Engineer: The target is a Nuclear transport factor 2 family protein from the FCB group; the sequence may be one domain of it.
Target sequence: MKKLLLLVTVAALFAACQNKPERYTTTSTNIDVIKKLVSDYEAGNWDAWTSNYSDSAKIYQNTWKKSATPKETSASLQGLLDNTSSYGFKHGEDEIFFEQTIDDKGETWVNFWGVWHGTLAANGQELEVPVHLTCHMIDGKIAEEYGFYNLSEVMAALEVIEATKMDIEMSAMEE
The binder is a 71-residue minibinder.
Starting binder sequence: MSIEDFSYEELYDLIEKFYKENKGSLKMLILAPVVFFEKFKFDEEQFKIFEKAYRKVLKKYGVIPPDLEEE

Analyst: Read every binding effect here as a prediction inferred from modelled structures; neither the structures nor the outcomes are measured.

Engineer: Trial 1 makes three edits to the starting design, our first parent: Leu26Ala/Tyr54Trp/Val63Leu. On binder helix 2, Leu26 lies against target Arg23, Thr101, Asp103 and Asp104, and its backbone hydrogen-bonds to Asp104. Tyr54, on helix 3, rests on target Trp113. Val63, in the C-terminal loop, only grazes Tyr24 and Thr101. How does the trio fare?

Analyst: It is computed to be strongly unfavorable, so the parent stands. The model no longer places the binder reliably, so no new contacts can be read. Leu26Ala removes greasy surface at a well-connected position, which may contribute, but the trial cannot separate the three edits.

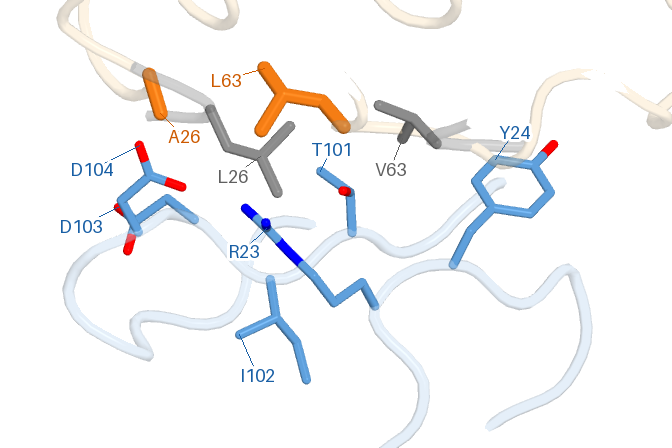
Close-up of Leu26Ala and Val63Leu with target residues Arg23, Tyr24, Thr101, Ile102, Asp103 and Asp104; the old side chains are gray, the new ones orange and the target's residues blue. Throughout, dashed lines are the polar contacts of just the one model drawn; the discussion ignores those that don't recur across predictions.

Engineer: Trial 2 is a single edit, Phe37Tyr. Phe37 sits on helix 2 against target Trp113, His132 and Phe148. What does one added hydroxyl do there?

Analyst: Computed binding goes down. Tyr37 leaves Trp113 and His132, keeps Phe148, and turns to Asn62, Tyr149 and Asn150, where its side chain hydrogen-bonds to the target backbone. Nearby, Leu26 loses Asp103 and Pro33 loses Trp113. The new polar bonds apparently don't repay the lost aromatic and nonpolar contact. The parent is unchanged.

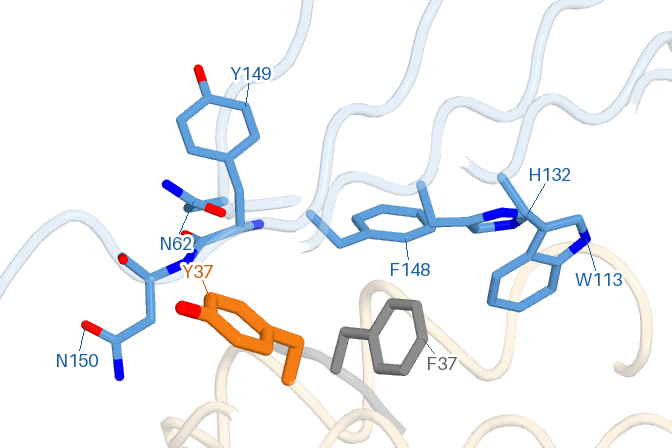
Close-up of Phe37Tyr with target residues Asn62, Trp113, His132, Phe148, Tyr149 and Asn150.

Engineer: Trial 3 combines Ile30Met/Leu31Lys/Leu68Ala. On helix 2, Ile30 touches target Thr101, Asp103 and Trp109, and Leu31 lies on Trp109. Leu68, in the C-terminal loop, covers Tyr24. Does the interface tolerate all three?

Analyst: Not in the predictions: the trial ranks far lower, and the parent stays. Met30 keeps Thr101 and Trp109 but loses Asp103. Lys31 swaps Trp109 for Tyr146, with a hydrogen bond, and Ala68 still reaches Tyr24. A charged lysine replacing a greasy leucine beside a tryptophan is a plausible cost, though nothing here isolates it.

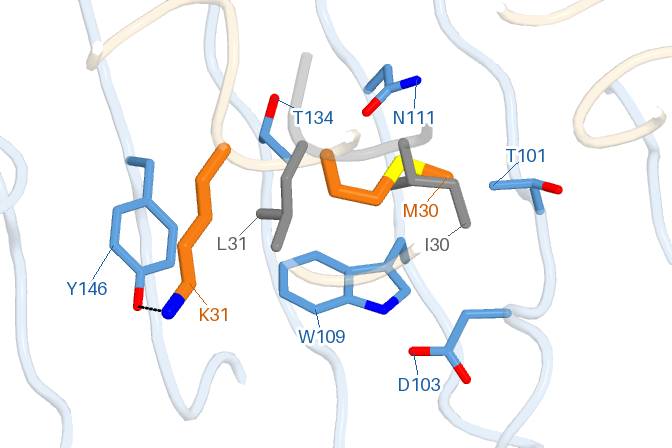
Close-up of Ile30Met and Leu31Lys with target residues Thr101, Asp103, Trp109, Asn111, Thr134 and Tyr146.

Engineer: Trial 4 is Glu44Ser, at the start of helix 3. Glu44 contacts target Pro130 and sits close to two target acids, Glu128 and Glu153. What happens when it becomes a small, neutral serine?

Analyst: The edit is computed to be favorable, and the design carrying Ser44 becomes the parent. Ser44 still contacts Pro130, while the crowding of like charges is gone. Relief from that repulsion is the likely reason, and since this is a lone edit, the gain belongs to it.

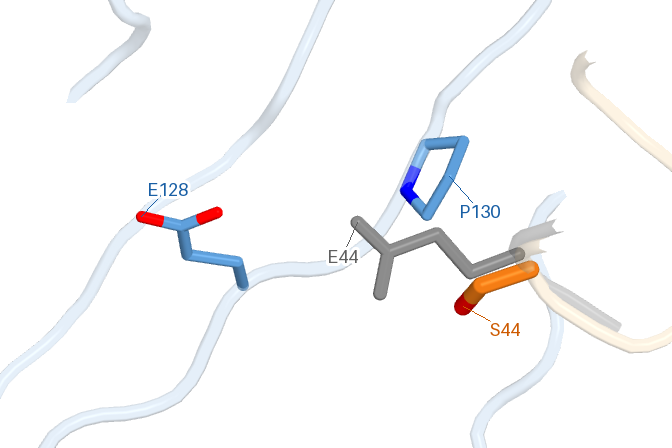
Close-up of Glu44Ser with target residues Glu128 and Pro130.

Engineer: With Ser44 in place, trial 5 is Lys41Glu, in the loop between helices 2 and 3. Lys41 makes only marginal contact with target Asn62 and Asn150. Does reversing its charge matter?

Analyst: Hardly: computed binding stays about level, and the parent is kept. Glu41 does gain hydrogen bonds to Asn150 and Ser152. Polar bonds at an exposed edge may bring little net benefit, because both partners can bond to water instead.

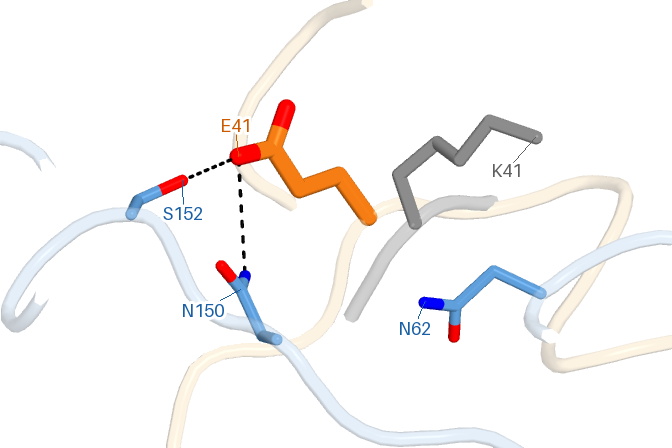
Close-up of Lys41Glu with target residues Asn62, Asn150 and Ser152.

Engineer: Trial 6 is Phe37Ser/Glu38Arg/Arg55Leu. Phe37 has the aromatic contacts from trial 2. Glu38, its helix 2 neighbor, touches target Thr63, Trp64 and Phe148 and hydrogen-bonds to Trp64. Arg55, on helix 3, lies on Phe97 and forms a salt bridge with Glu99. What is the verdict?

Analyst: The trio ranks far lower, and the parent holds. The binder's placement is no longer dependable, so there are no replacement contacts to describe. On paper, the edits give up an aromatic ring, a hydrogen-bonding acid and a salt bridge. Any of these could hurt, and their shares are unknown.

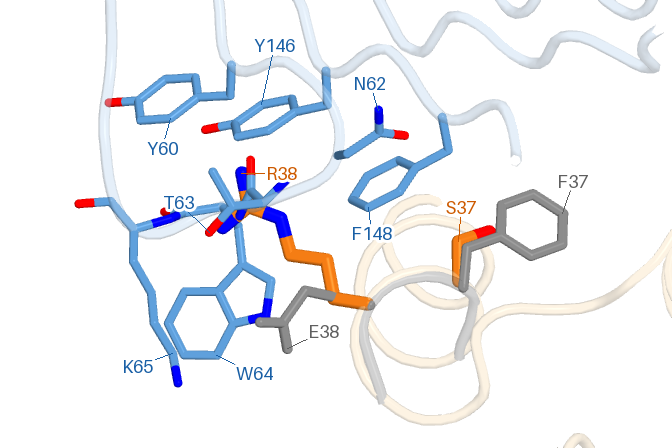
Close-up of Glu38Arg and Phe37Ser, with the variant laid onto the earlier design's pose, and target residues Tyr60, Asn62, Thr63, Trp64, Lys65, Tyr146 and Phe148.

Engineer: Trial 7 is Phe47Trp alone. Phe47 is on helix 3, against target Trp113, Pro130, Val131 and His132. Can a larger aromatic serve there?

Analyst: Computed binding goes down sharply, so Phe47 remains in the parent. Trp47 keeps Trp113 and Pro130 and picks up Phe148, but drops Val131 and His132. Contacts also shift on helix 2: Leu26 loses Arg23, Ile30 loses Thr101 and Pro33 loses Trp113. The bulkier ring probably fits poorly and disturbs its surroundings.

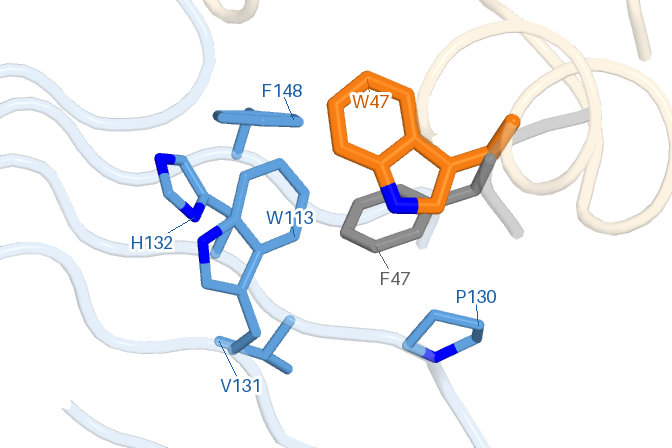
Close-up of Phe47Trp with target residues Trp113, Pro130, Val131, His132 and Phe148.

Engineer: Trial 8 is Phe37Lys/Asp43Asn/Phe50His. Phe37 is as before, Asp43 is a loop residue just brushing target Asn150, and Phe50 rests on Trp113 from helix 3. What do the predictions say?

Analyst: The combination is computed to be heavily unfavorable, and the parent carries on. Its pose is too uncertain to give new contacts. Two aromatic rings facing an aromatic stretch of target give way to more polar groups, a likely source of trouble, but the edits were not tried separately.

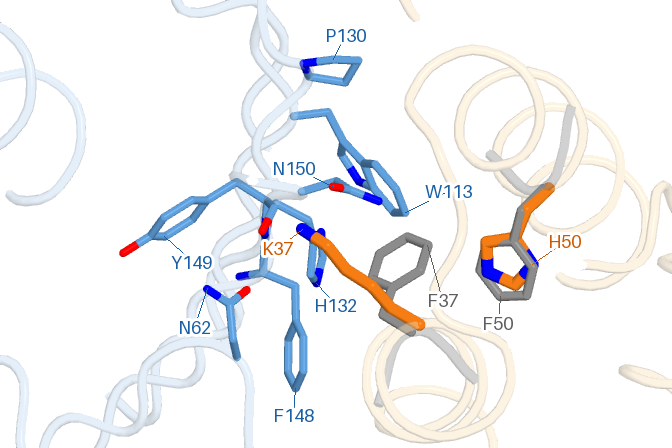
Close-up of Phe37Lys and Phe50His, with the variant laid onto the earlier design's pose, and target residues Asn62, Trp113, Pro130, His132, Phe148, Tyr149 and Asn150.

Engineer: Trial 9 stays nonpolar, with Leu26Phe/Ile30Val/Phe37Ile, all on helix 2. Leu26 and Ile30 share target Thr101 and Asp103, with Ile30 also on Trp109, and Phe37 is in its aromatic patch. Is greasy character enough?

Analyst: Apparently not. This one ranks far lower, again without a trustworthy pose, and the parent is retained. Since every replacement is hydrophobic, lost greasiness is a poor explanation; changed size and shape are likelier. Which position matters most is unresolved.

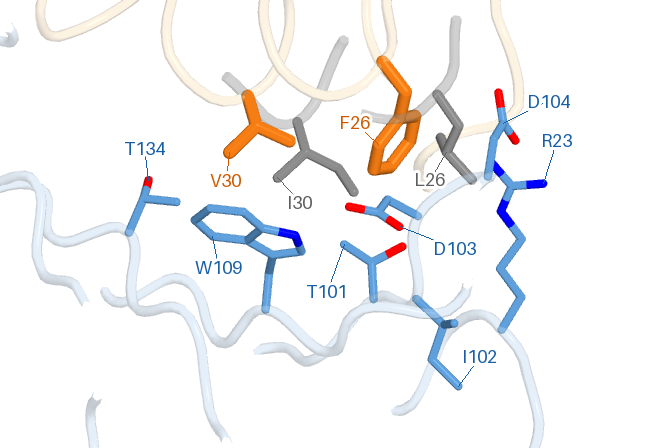
Close-up of Leu26Phe and Ile30Val with target residues Arg23, Thr101, Ile102, Asp103, Asp104, Trp109 and Thr134.

Engineer: Trial 10 is Val34Ala/Phe37Ala/Phe47Trp. Val34, on helix 2, touches target Trp64, Thr134, Tyr146 and Phe148; Phe37 and Phe47 are as described. Could trimming two neighbors make room for the tryptophan?

Analyst: Computed binding falls far below the parent, which stays put. Ala34 keeps only Trp64 and Phe148, Ala37 only Phe148, while Trp47 touches Trp113, Pro130 and His132. Trp47 was already costly alone, and the small alanines give up contact surface, so the trimming offers no visible rescue.

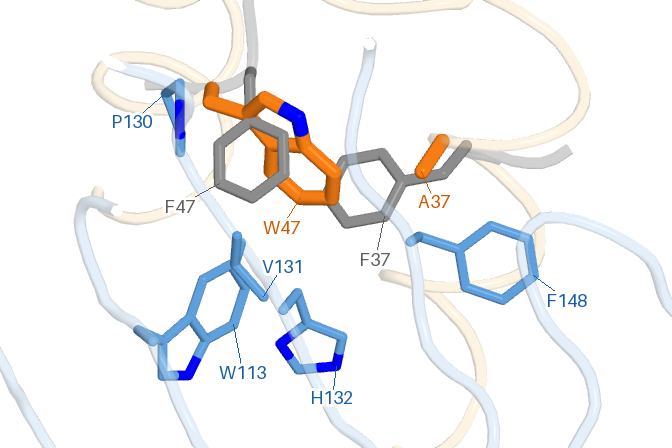
Close-up of Phe47Trp and Phe37Ala with target residues Trp113, Pro130, Val131, His132 and Phe148.

Engineer: Trial 11 is Ile3Glu/Leu26Lys. Ile3, in the N-terminal loop, has no steady target contact. Leu26 sits by Asp103 and Asp104, so does a positive charge suit it?

Analyst: The pair ranks lower, and Leu26 stays in the parent. Lys26 keeps the backbone hydrogen bond to Asp104 and touches that residue, but loses Arg23, Thr101 and Asp103. No salt bridge appears. Nearby Arg23 is itself positive, which may count against lysine, though Ile3Glu could also contribute.

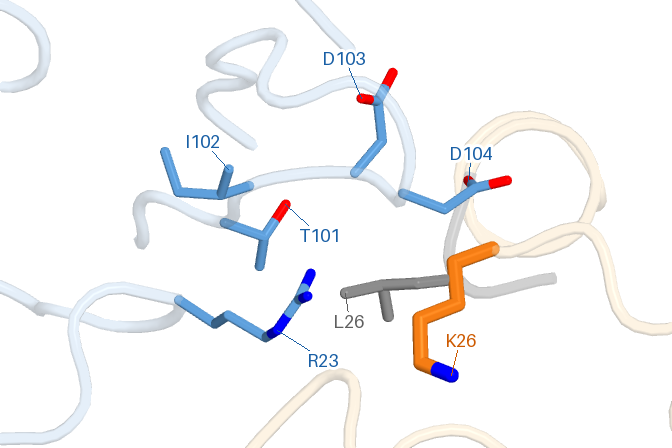
Close-up of Leu26Lys with target residues Arg23, Thr101, Ile102, Asp103 and Asp104.

Engineer: Trial 12 is Phe37Tyr/Ser44Phe. It revisits the tyrosine, and replaces Ser44, which contacts target Pro130, with a large aromatic. What follows?

Analyst: The double edit is computed to be far worse than the parent, so Phe37 and Ser44 both stay. Tyr37 again swaps Trp113 and His132 for Asn62, Tyr149 and Asn150. Phe44 touches Glu128 as well as Pro130, and a greasy ring beside an acid is a doubtful match. Tyr37 was unfavorable alone, but Phe44's share is not isolated.

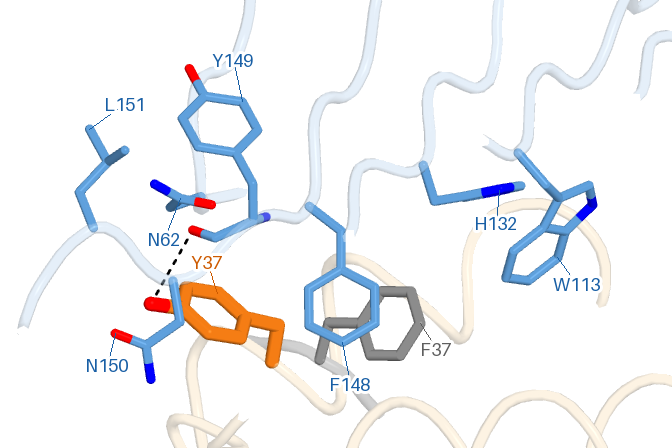
Close-up of Phe37Tyr with target residues Asn62, Trp113, His132, Phe148, Tyr149, Asn150 and Leu151.

Engineer: Trial 13 is Glu51Lys/Leu58Lys, both on helix 3. Glu51 lies on target Trp113; Leu58 has no steady target contact. What do two positive charges do?

Analyst: Computed binding goes up, and both lysines join Ser44 in the parent. Lys51 still covers Trp113, while Lys58 forms a salt bridge with Glu99, the acid Arg55 already engages. That new charge pairing is the likeliest reason, but the lysines came together, so neither can claim the gain.

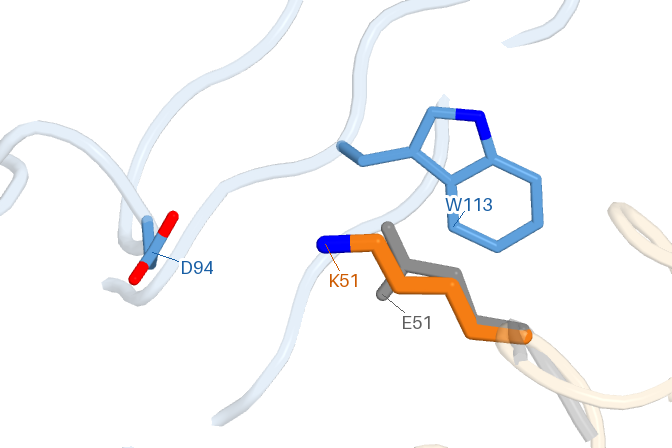
Close-up of Glu51Lys with target residues Asp94 and Trp113.

Engineer: On that parent, trial 14 is Val34Trp. Val34 is the small helix 2 residue near target Trp64 and Phe148. Would a large aromatic do more?

Analyst: It touches more yet ranks far lower, so valine is kept. Trp34 reaches Thr63, Trp64, Tyr146, Gly147 and Phe148, and its side chain hydrogen-bonds to the backbone of Gly147. The contacts alone don't explain the drop; strain from fitting so large a ring is a reasonable guess.

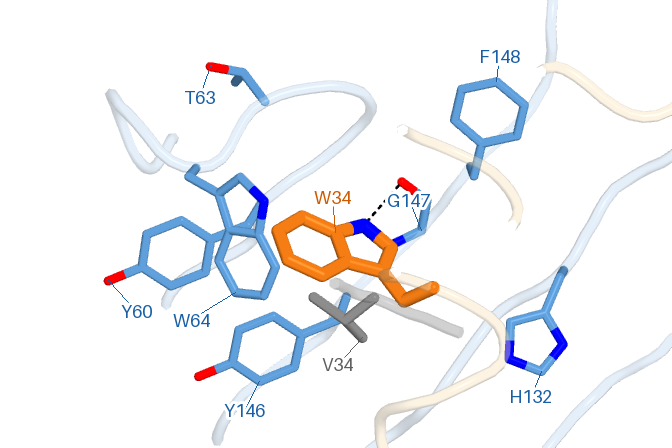
Close-up of Val34Trp with target residues Tyr60, Thr63, Trp64, His132, Tyr146, Gly147 and Phe148.

Engineer: Trial 15 is Val35Pro/Lys41Glu/Tyr54Phe. Val35, on helix 2, has no steady target contact. Lys41 now hydrogen-bonds to target Asn150 through its backbone, and Tyr54 rests on Trp113. How does this set compare?

Analyst: It is computed to be favorable, and all three edits enter the parent. Pro35 now meets Trp64, Glu41 hydrogen-bonds to Ser152, and Phe54 keeps Trp113. Leu26 loses Thr101 and Asp103, so the change is not all gain. Extra nonpolar contact at Trp64 may help, but no single edit can be credited.

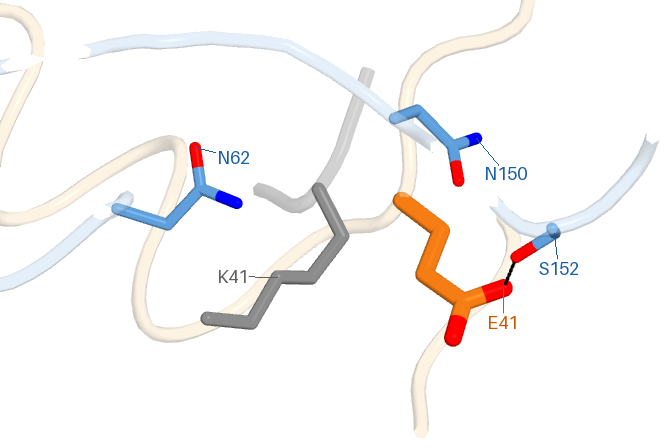
Close-up of Lys41Glu with target residues Asn62, Asn150 and Ser152.

Engineer: Which design is the overall best?

Analyst: The trial 15 design, which ranks far higher than the start. It carries Val35Pro, Lys41Glu, Glu44Ser, Glu51Lys, Tyr54Phe and Leu58Lys.
Final binder sequence: MSIEDFSYEELYDLIEKFYKENKGSLKMLILAPVPFFEKFEFDSEQFKIFKKAFRKVKKKYGVIPPDLEEE

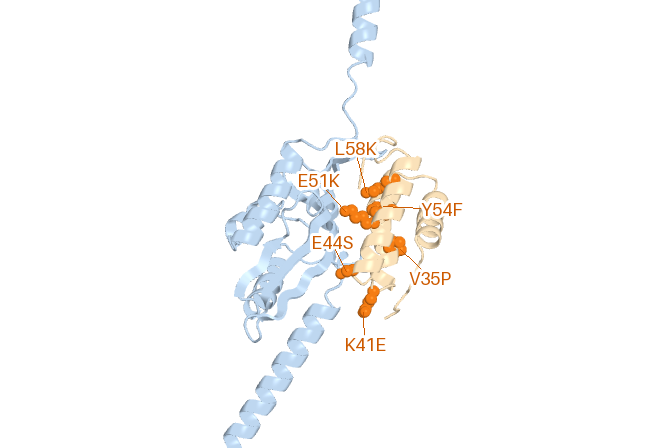
The whole final complex, with the target pale blue, the binder pale orange, and the side chains that differ from the start shown as orange spheres.

Engineer: What does this target want from a binder?

Analyst: The predictions favor a well-fitted nonpolar face on helix 2. Position 37 favors phenylalanine: tyrosine is worse alone, and serine, lysine, isoleucine and alanine appear only in failing combinations. Position 34 favors valine, since tryptophan is far worse alone. Leucine at 26 and 31 and isoleucine at 30 look worth keeping, though their replacements were never tested singly.

On helix 3, position 47 favors phenylalanine over tryptophan, which is far worse alone. Aromatics at 50 and 54 suit target Trp113, with Phe54 supported only as part of a group. Position 44 wants something small and neutral, away from the target's Glu128 and Glu153.

Charge pays where it finds an opposite partner: Arg55 and Lys58 both pair with target Glu99, although Lys58 arrived with Lys51. Glu38, by target Thr63 and Trp64, also looks worth keeping. Glu41 is about neutral alone, and Pro35 is promising but unisolated.

What to avoid is acid near acid, polar groups in the aromatic patch, and the assumption that a bigger ring or more contacts means better predicted binding.